# Side-chain replacements in a minibinder against FliW

The site on flagellar assembly factor FliW, from an unclassified Oribacterium, poses a mixed chemical problem. A binder has to cover nonpolar side chains while accommodating the acidic residues and exposed backbone groups around them. All structures and outcomes here are computed, with no laboratory measurement behind them.

Target sequence: MELQTKDYGSIEYEEEDLFFFPDGLFGFPEIKHFLPLCLNEQEDSTMLLLHGVENPSIAFVVLDPFSIEPNYAPRLTPEELGYLGAGSEAELSYYVTCALKNDYLDNTVNLKCPLVMNPANRRCMQVIMEDSPYDYRKSLREFASIGEE

Starting binder, 67 residues: MRVVNNNKVRVEGEELSRLERIFVDMFLLERRKNGIKGEYIAEKVDDELVIRDVDSGETYVLMRLRR

A model of the two together, with the target as the first chain:
């Protein structure tokens, strides 16, 4: 199978490469399959580009939330765990969307609404952790101070 | 996972933390969106994470490290 991407041309993929969102993402309920791409060859990806298979013009930058918030503690409802086919939060992979700005230090991450994936079945959903202390729009500038705190 | 090799980066010296890798990746993404292709060297020098364009020699400070 091939996907035509705006920035990376034609990408060959297999069905098992796809993240499956049965209900899509917030605002994009019709895009149910995403092809993840990495920018570099590192074993432990901190950033992915998710390209909509149903609409390749739709793409999201997503980050590993634990790389930016080491104490990140996502919690799911029993219904959400059941939807994903998981027994606990520890079985799941987490990604957070990044909104791009003109200056990348002004890019924001949505820590309150992670994309959650069960790697055993590639089933995904976007959740809202209503009771969590996390922000919908936390800027990368807030993380630029390394070695402090 | 598919890797798109449009901009190459090599890390010299001290290994980058996961957060530092995000800043490198954000720089590369911004270059790509502006249609700029290149090869880069990322390195921590003194209190800075810097990236250098191999072809032009131009150097960019991506973040300042607190010491």
């Amino acid at each position: 199978m091939e996907l035509q991407t705006k920035d990376y041309g034609s990408i060959e993929y297999e069905e098992e490469d796809l993240f499956f969102f049965p209900d899509g993402l917030f605002g994009f309920p019709e895009i149910k399959h995403f092809l993840p791409l990495c920018l570099n060859e590192q074993e432990d990806s901190t950033m992915l580009l998710l390209h909509g298979v149903e609409n390749p013009s739709i793409a999201f930058v997503v980050l590993d939330p634990f790389s930016i918030e080491p104490n990140y503690a996502p919690r799911l409802t029993p219904e959400e765990l059941g939807y994903l086919g998981a027994g606990s939060e520890a079985e799941l992979s987490y990604y957070v969307t990044c909104a791009l700005k003109n200056d990348y230090l002004d890019n924001t991450v949505n820590l309150k609404c992670p994309l959650v994936m069960n790697p055993a079945n590639r089933r995904c959903m976007q959740v809202i952790m209503e009771d969590s202390p996390y922000d919908y729009r936390k800027s990368l500038r807030e993380f630029a101070s390394i070695g402090e705190e | 996972m598919r890797v798109v090799n449009n901009n190459k980066v090599r890390v010299e010296g001290e290994e980058l933390s996961r957060l530092e890798r995000i800043f490198v990746d954000m720089f590369l993404l911004e270059r790509r969106k502006n249609g700029i292709k290149g090869e880069y060297i990322a390195e921590k020098v003194d209190d800075e994470l810097v990236i250098r364009d191999v072809d032009s020699g131009e150097t960019y400070v991506l973040m300042r490290l607190r010491r």

The binder meets FliW mainly through its N-terminal loop and first helix. Each step modifies the baseline, meaning the best design so far, and is judged against it.

## Step 1: D25N

D25, in the binder's first helix, hydrogen-bonds to target N40 and rests against M47. If D25N is introduced, the predicted verdict for binding is no real change, and the baseline stays. Asparagine keeps both interactions and also touches target L39, suggesting that the negative charge is dispensable here.

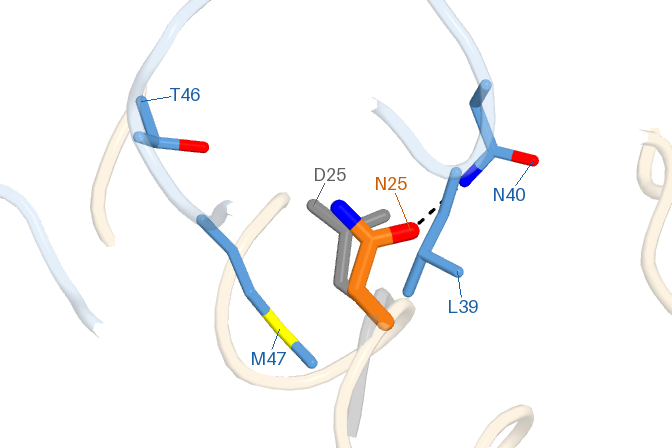
D25N, with the old side chain in gray, the new one in orange and target L39, N40, T46 and M47 in blue. Each close-up shows one of several predicted models, with close polar atoms joined by dashes; only those that persist from model to model count as bonds in the text.

## Step 2: N5S

N5, in the binder's N-terminal loop, only grazes target E41. The N5S variant's predicted engagement with the target remains steady, so the baseline is kept. Serine brushes target Y8 instead, apparently trading one marginal contact for another.

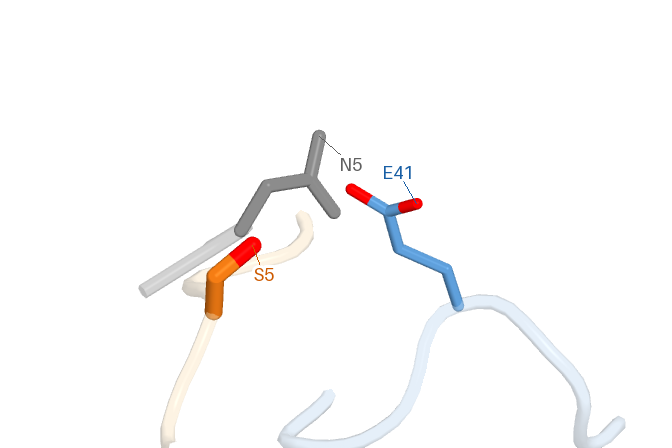
N5S beside target E41.

## Step 3: R66L

R66, in the binder's C-terminal loop, lies against target I146 and G147. Against the baseline, R66L is predicted to leave binding about unchanged, and it is not adopted. Leucine keeps these neighbours and adds a main-chain hydrogen bond to I146, so arginine's charge probably contributes little.

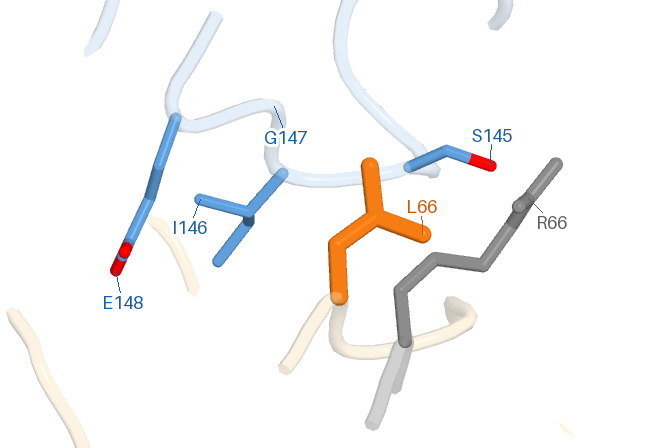
R66L with target S145, I146, G147 and E148.

## Step 4: M26Y

M26 projects from the binder's helix into a pocket of target M47, L63, C98, Y104 and L140. With M26Y, the computed verdict is severe impairment, and methionine stays. The variant cannot be placed reliably on the target, so its contacts are unknown. Either the rigid ring or its polar hydroxyl could be at odds with this largely nonpolar pocket.

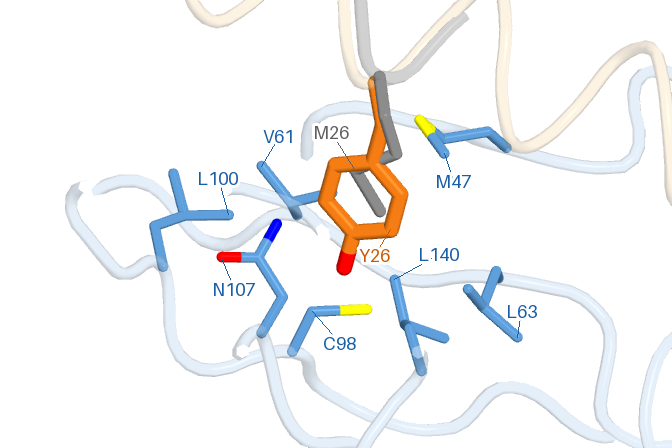
M26Y among target residues including M47, L63, C98 and L140.

## Step 5: V3W/F23M

Binder V3, in the N-terminal loop, touches target N40 and E41, while F23 on the helix meets target L105, L140 and A144. The V3W/F23M variant's engagement is predicted to fade, and the pair is dropped.

Tryptophan lies against target C38 and L39, and the residue hydrogen-bonds to L39 and E41. Binder R2 slips off target I11 and L37, and the new methionine misses target L105. A disturbed loop or thinner helix packing could each be responsible.

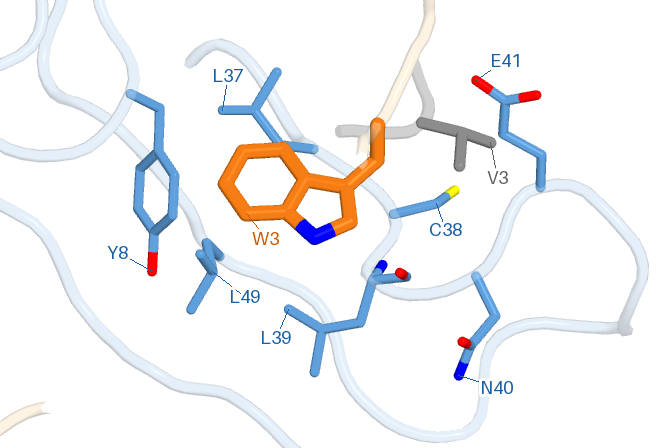
V3W with target Y8, L37 through E41, and L49.

## Step 6: R21K

R21, on the binder's helix, touches and hydrogen-bonds to target Q42. R21K is expected to bind about as well as the baseline, which stands. Lysine loses the bond and only skims target Q42 and T46, implying that this polar contact is worth little.

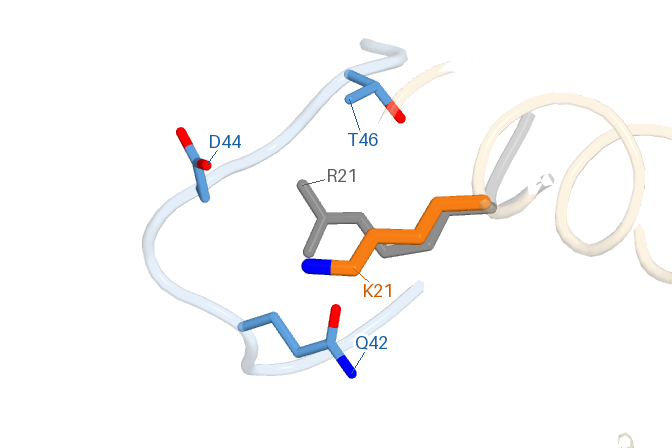
R21K near target Q42, D44 and T46.

## Step 7: I22L

The binder's helical I22 sits against target T46 and L63. If I22L is introduced, the predicted verdict is no appreciable change, and isoleucine is retained. Leucine holds these contacts and reaches target I68, while binder D25 loses touch with target M47. The site seems to accept either aliphatic shape.

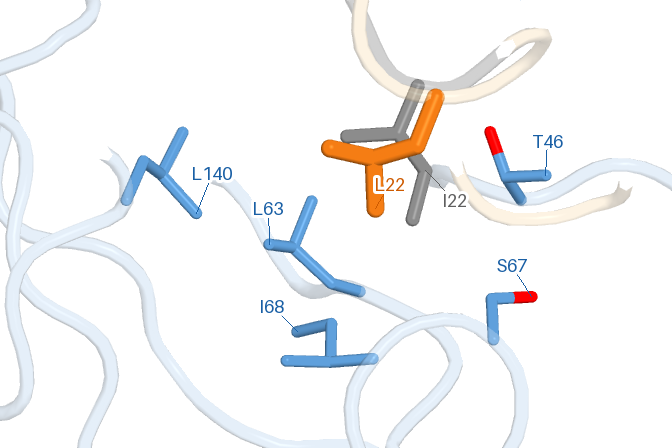
I22L with target T46, L63, S67, I68 and L140.

## Step 8: N5S/L19F

Binder N5 has only its glancing contact with target E41, and L19, early in the helix, leans on target F143 and I146. The N5S/L19F variant's modelled engagement intensifies greatly, and it becomes the baseline.

Phenylalanine settles against target L140, F143 and A144, with a main-chain hydrogen bond to S67. Serine touches target L39 and hydrogen-bonds to its backbone. Nearby contacts also shift, with binder L29 gaining target L49 and binder F23 losing target A144. Since N5S alone is neutral, the gain probably comes mainly from the ring covering a nonpolar patch on a target helix, although serine may help in combination.

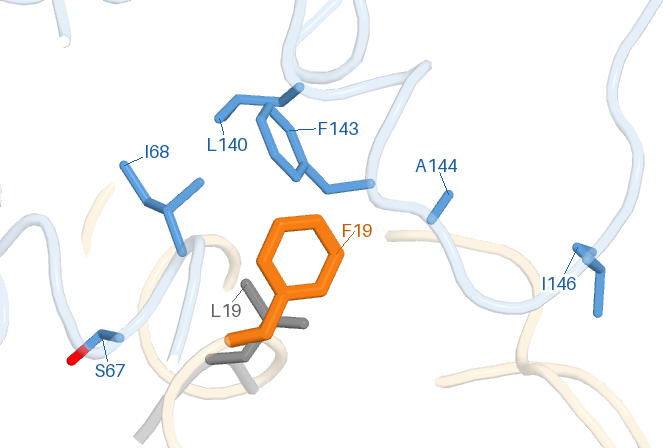
L19F with target S67, I68, L140, F143, A144 and I146.

## Step 9: M1W/V3W

In the binder's N-terminal loop, M1 contacts target P36, C38 and L48, and V3 contacts target N40 and E41. Against the new baseline, M1W/V3W is predicted to make a far poorer binder and is discarded.

Both tryptophans keep the old contacts, with W1 adding the target's own F19 and W3 adding target C38. These contacts do not explain the loss. V3W also appears in the setback of step 5, hinting that bulk is unwelcome in this loop, but it is never tested alone.

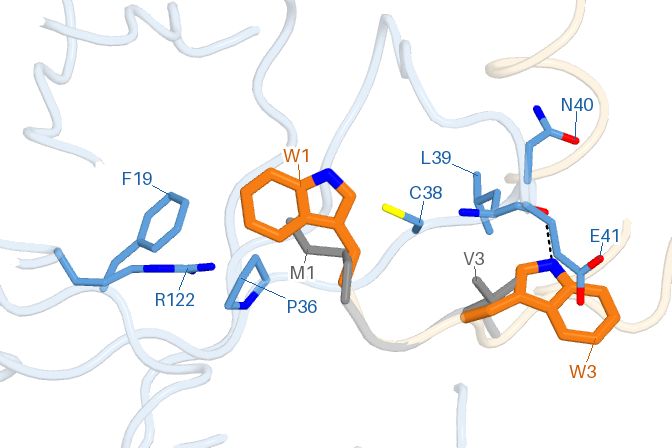
M1W/V3W with target residues including F19, P36, C38, N40 and E41.

## Step 10: V4F/R18Q

Binder V4, in the same loop, touches target Y8 and L37 and pairs its backbone with C38. On the binder's helix, R18 forms salt bridges with target D44 and D64, plus hydrogen bonds to S67 and the D44 backbone. With V4F/R18Q, the predicted verdict is a large impairment, so the baseline holds.

Phenylalanine spreads onto target C38, L39 and L49, but binder S5 loses its hydrogen bond to L39. Glutamine merely touches target S67. Losing the charged network is a plausible cause, though crowding in the loop may contribute.

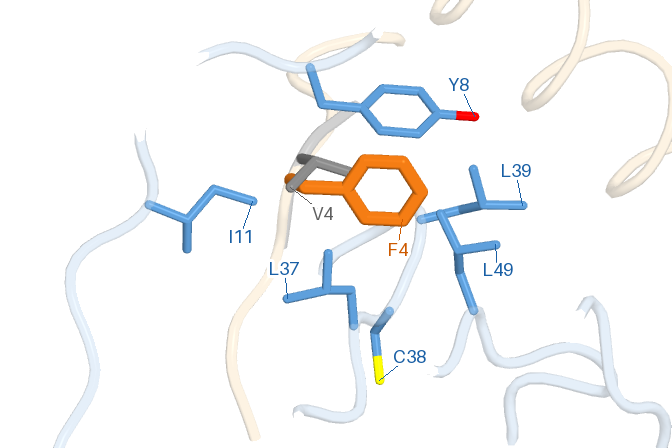
V4F with target Y8, I11, L37, C38, L39 and L49.

## Step 11: F23Y

The binder's helical F23 now lies against target Y104, L105 and L140. The F23Y variant's computed engagement fades sharply, and phenylalanine stays.

Tyrosine hydrogen-bonds to the backbone of target L140 and A144, while binder F19 loses contact with those same residues. The added hydroxyl seems to displace the neighbouring ring from its patch, in which case the new hydrogen bonds cost more in packing than they return.

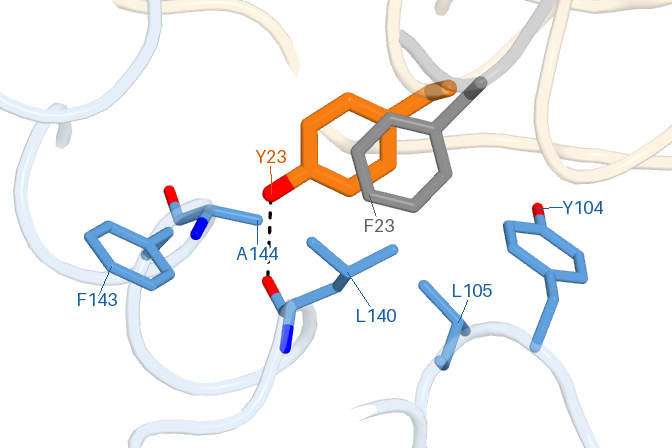
F23Y with target Y104, L105, L140, F143 and A144.

## Step 12: V3T/D47S

Binder V3 touches target N40 and E41, whereas D47, in another binder loop, has no lasting target contact. V3T/D47S is predicted to leave binding much as it is, and neither replacement is carried forward. Threonine keeps the N40 contact and serine remains off the interface, consistent with a similarly sized residue fitting at position 3 and little being at stake at 47.

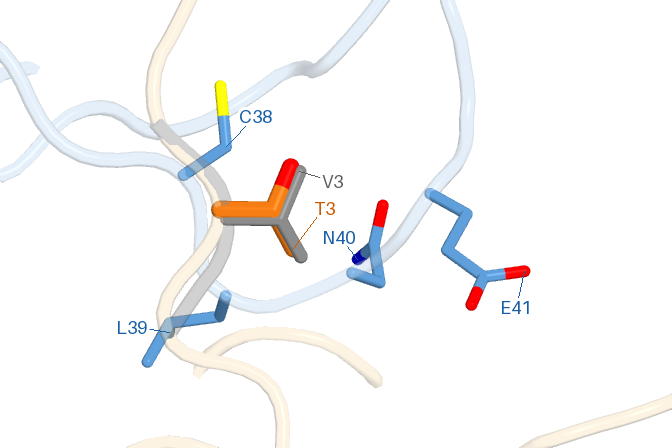
V3T with target C38, L39, N40 and E41.

## Step 13: L65K

L65, in the binder's C-terminal loop, makes no consistent contact with FliW. If L65K is introduced, the expected verdict is essentially no change, and the baseline remains. Lysine only brushes target E148, probably too lightly for the opposite charges to matter.

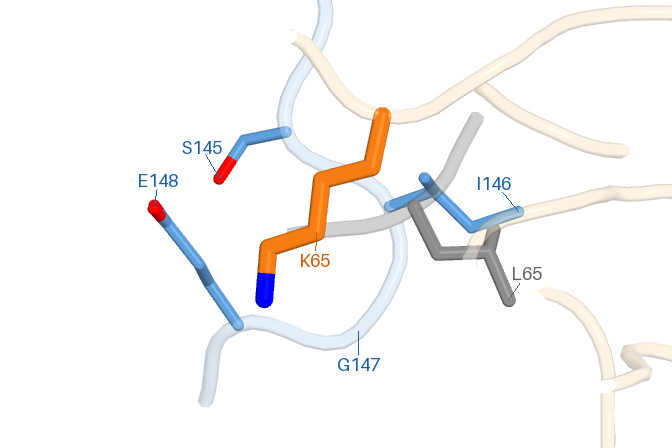
L65K near target S145 through E148.

## Step 14: M26F

In the current baseline, the binder's helical M26 contacts target Y104, N107 and L140. The M26F variant's engagement is predicted to intensify, making it the new baseline.

Phenylalanine keeps these neighbours and extends to target M47, L63, C98 and L100. A fuller pocket appears to outweigh the loss of hydrogen bonds from binder S5 and D25 to target L39 and N40, respectively. The contrast with M26Y points to tyrosine's hydroxyl, through its polarity or extra length, as the likely problem in step 4, although the baselines differ.

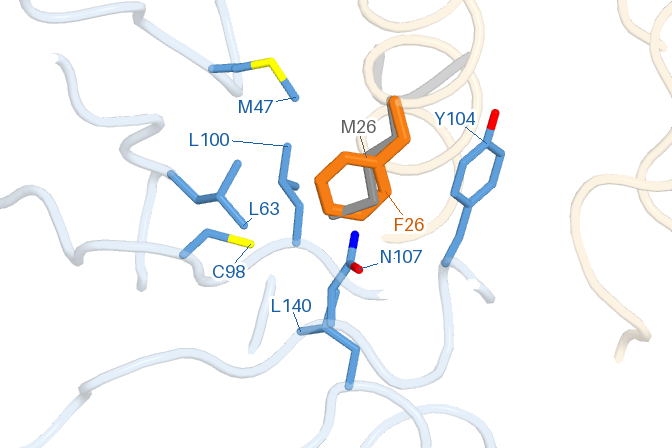
M26F with target M47, L63, C98, L100, Y104, N107 and L140.

## Step 15: R18K/F19Y

On the binder's helix, R18 bonds with target D44, D64 and S67, and F19 covers target I68, L140, F143 and A144. Against the baseline, R18K/F19Y is predicted to give a poorer binder and is set aside.

Lysine, although still positive, loses the salt bridges and only touches S67. Tyrosine hydrogen-bonds to the L140 backbone, but its packing shrinks to F143. Either change could explain the decline: lysine lacks arginine's broad hydrogen-bonding head, and a hydroxyl may suit this nonpolar patch poorly.

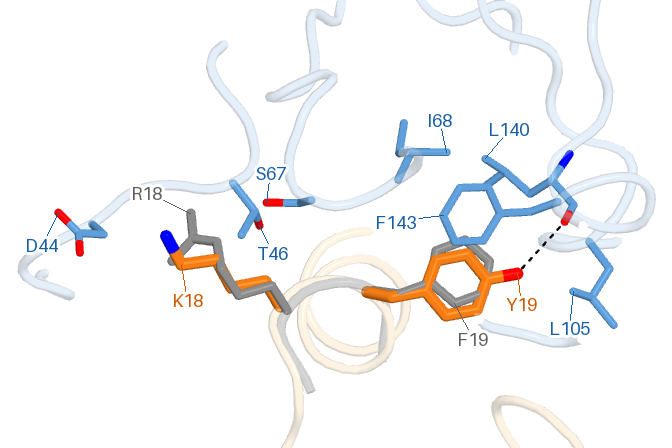
R18K/F19Y with target residues including D44, S67, I68, L140 and F143.

## Step 16: V4G/R66H

In the binder's terminal loops, V4 rests on target Y8 and L37 while pairing with the C38 backbone, and R66 touches target S145. With V4G/R66H, the computed verdict is impairment, and the baseline is kept.

Glycine preserves the backbone bond but gives up the side-chain packing, and histidine meets target E148. Because position 66 tolerates leucine in step 3, the emptier, more flexible position 4 is the likelier cause, though it is not isolated.

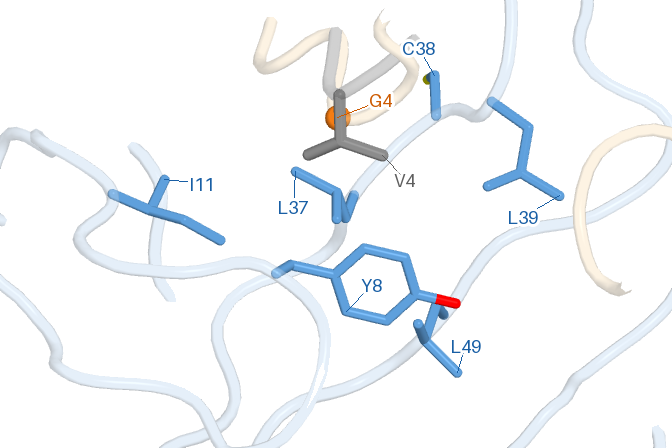
V4G with target Y8, I11, L37, C38, L39 and L49.

## The final design: N5S/L19F/M26F

The best design overall is the baseline from step 14. It is predicted to bind far better than the starting design, and its interface is modelled with confidence.

Final sequence: MRVVSNNKVRVEGEELSRFERIFVDFFLLERRKNGIKGEYIAEKVDDELVIRDVDSGETYVLMRLRR

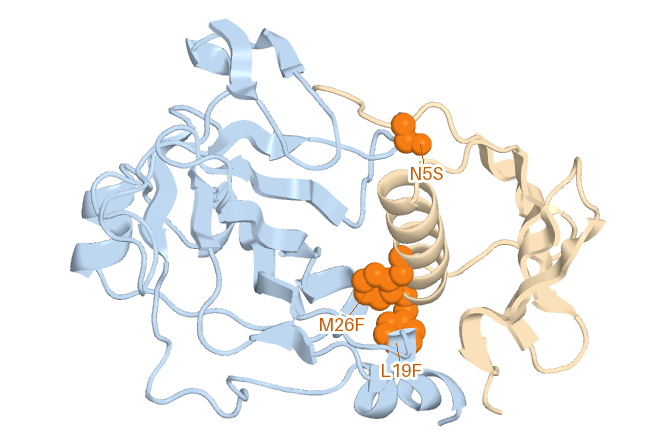
The final complex, with FliW in pale blue, the binder in pale orange and the N5S/L19F/M26F side chains as orange spheres.

## What FliW wants from a binder

The predictions favor a helix with phenylalanine at binder positions 19, 23 and 26. These rings gather around target L140, with F19 reaching target F143 and A144, F23 meeting target Y104 and L105, and F26 filling the pocket lined by target M47, L63 and C98. Beside them, binder position 22 takes isoleucine or leucine, and arginine appears best at 18, where it bridges target D44 and D64.

In the binder's N-terminal loop, the favored design pairs R2 and V4 with the target's C38 backbone, with R2 also forming a salt bridge to target D17. It keeps modest side chains at binder positions 3 to 5. Positions 21, 25, 47 and 65 tolerate the replacements tried, as does 66 with leucine.

The predictions argue most clearly against tyrosine at 23 or 26. On the weaker evidence of paired replacements, they also disfavor tyrosine at 19, methionine at 23, glutamine or lysine at 18, bulky aromatics in the N-terminal loop and glycine at 4. Extra contacts or hydrogen bonds alone do not assure better predicted binding, especially when they disturb packing nearby.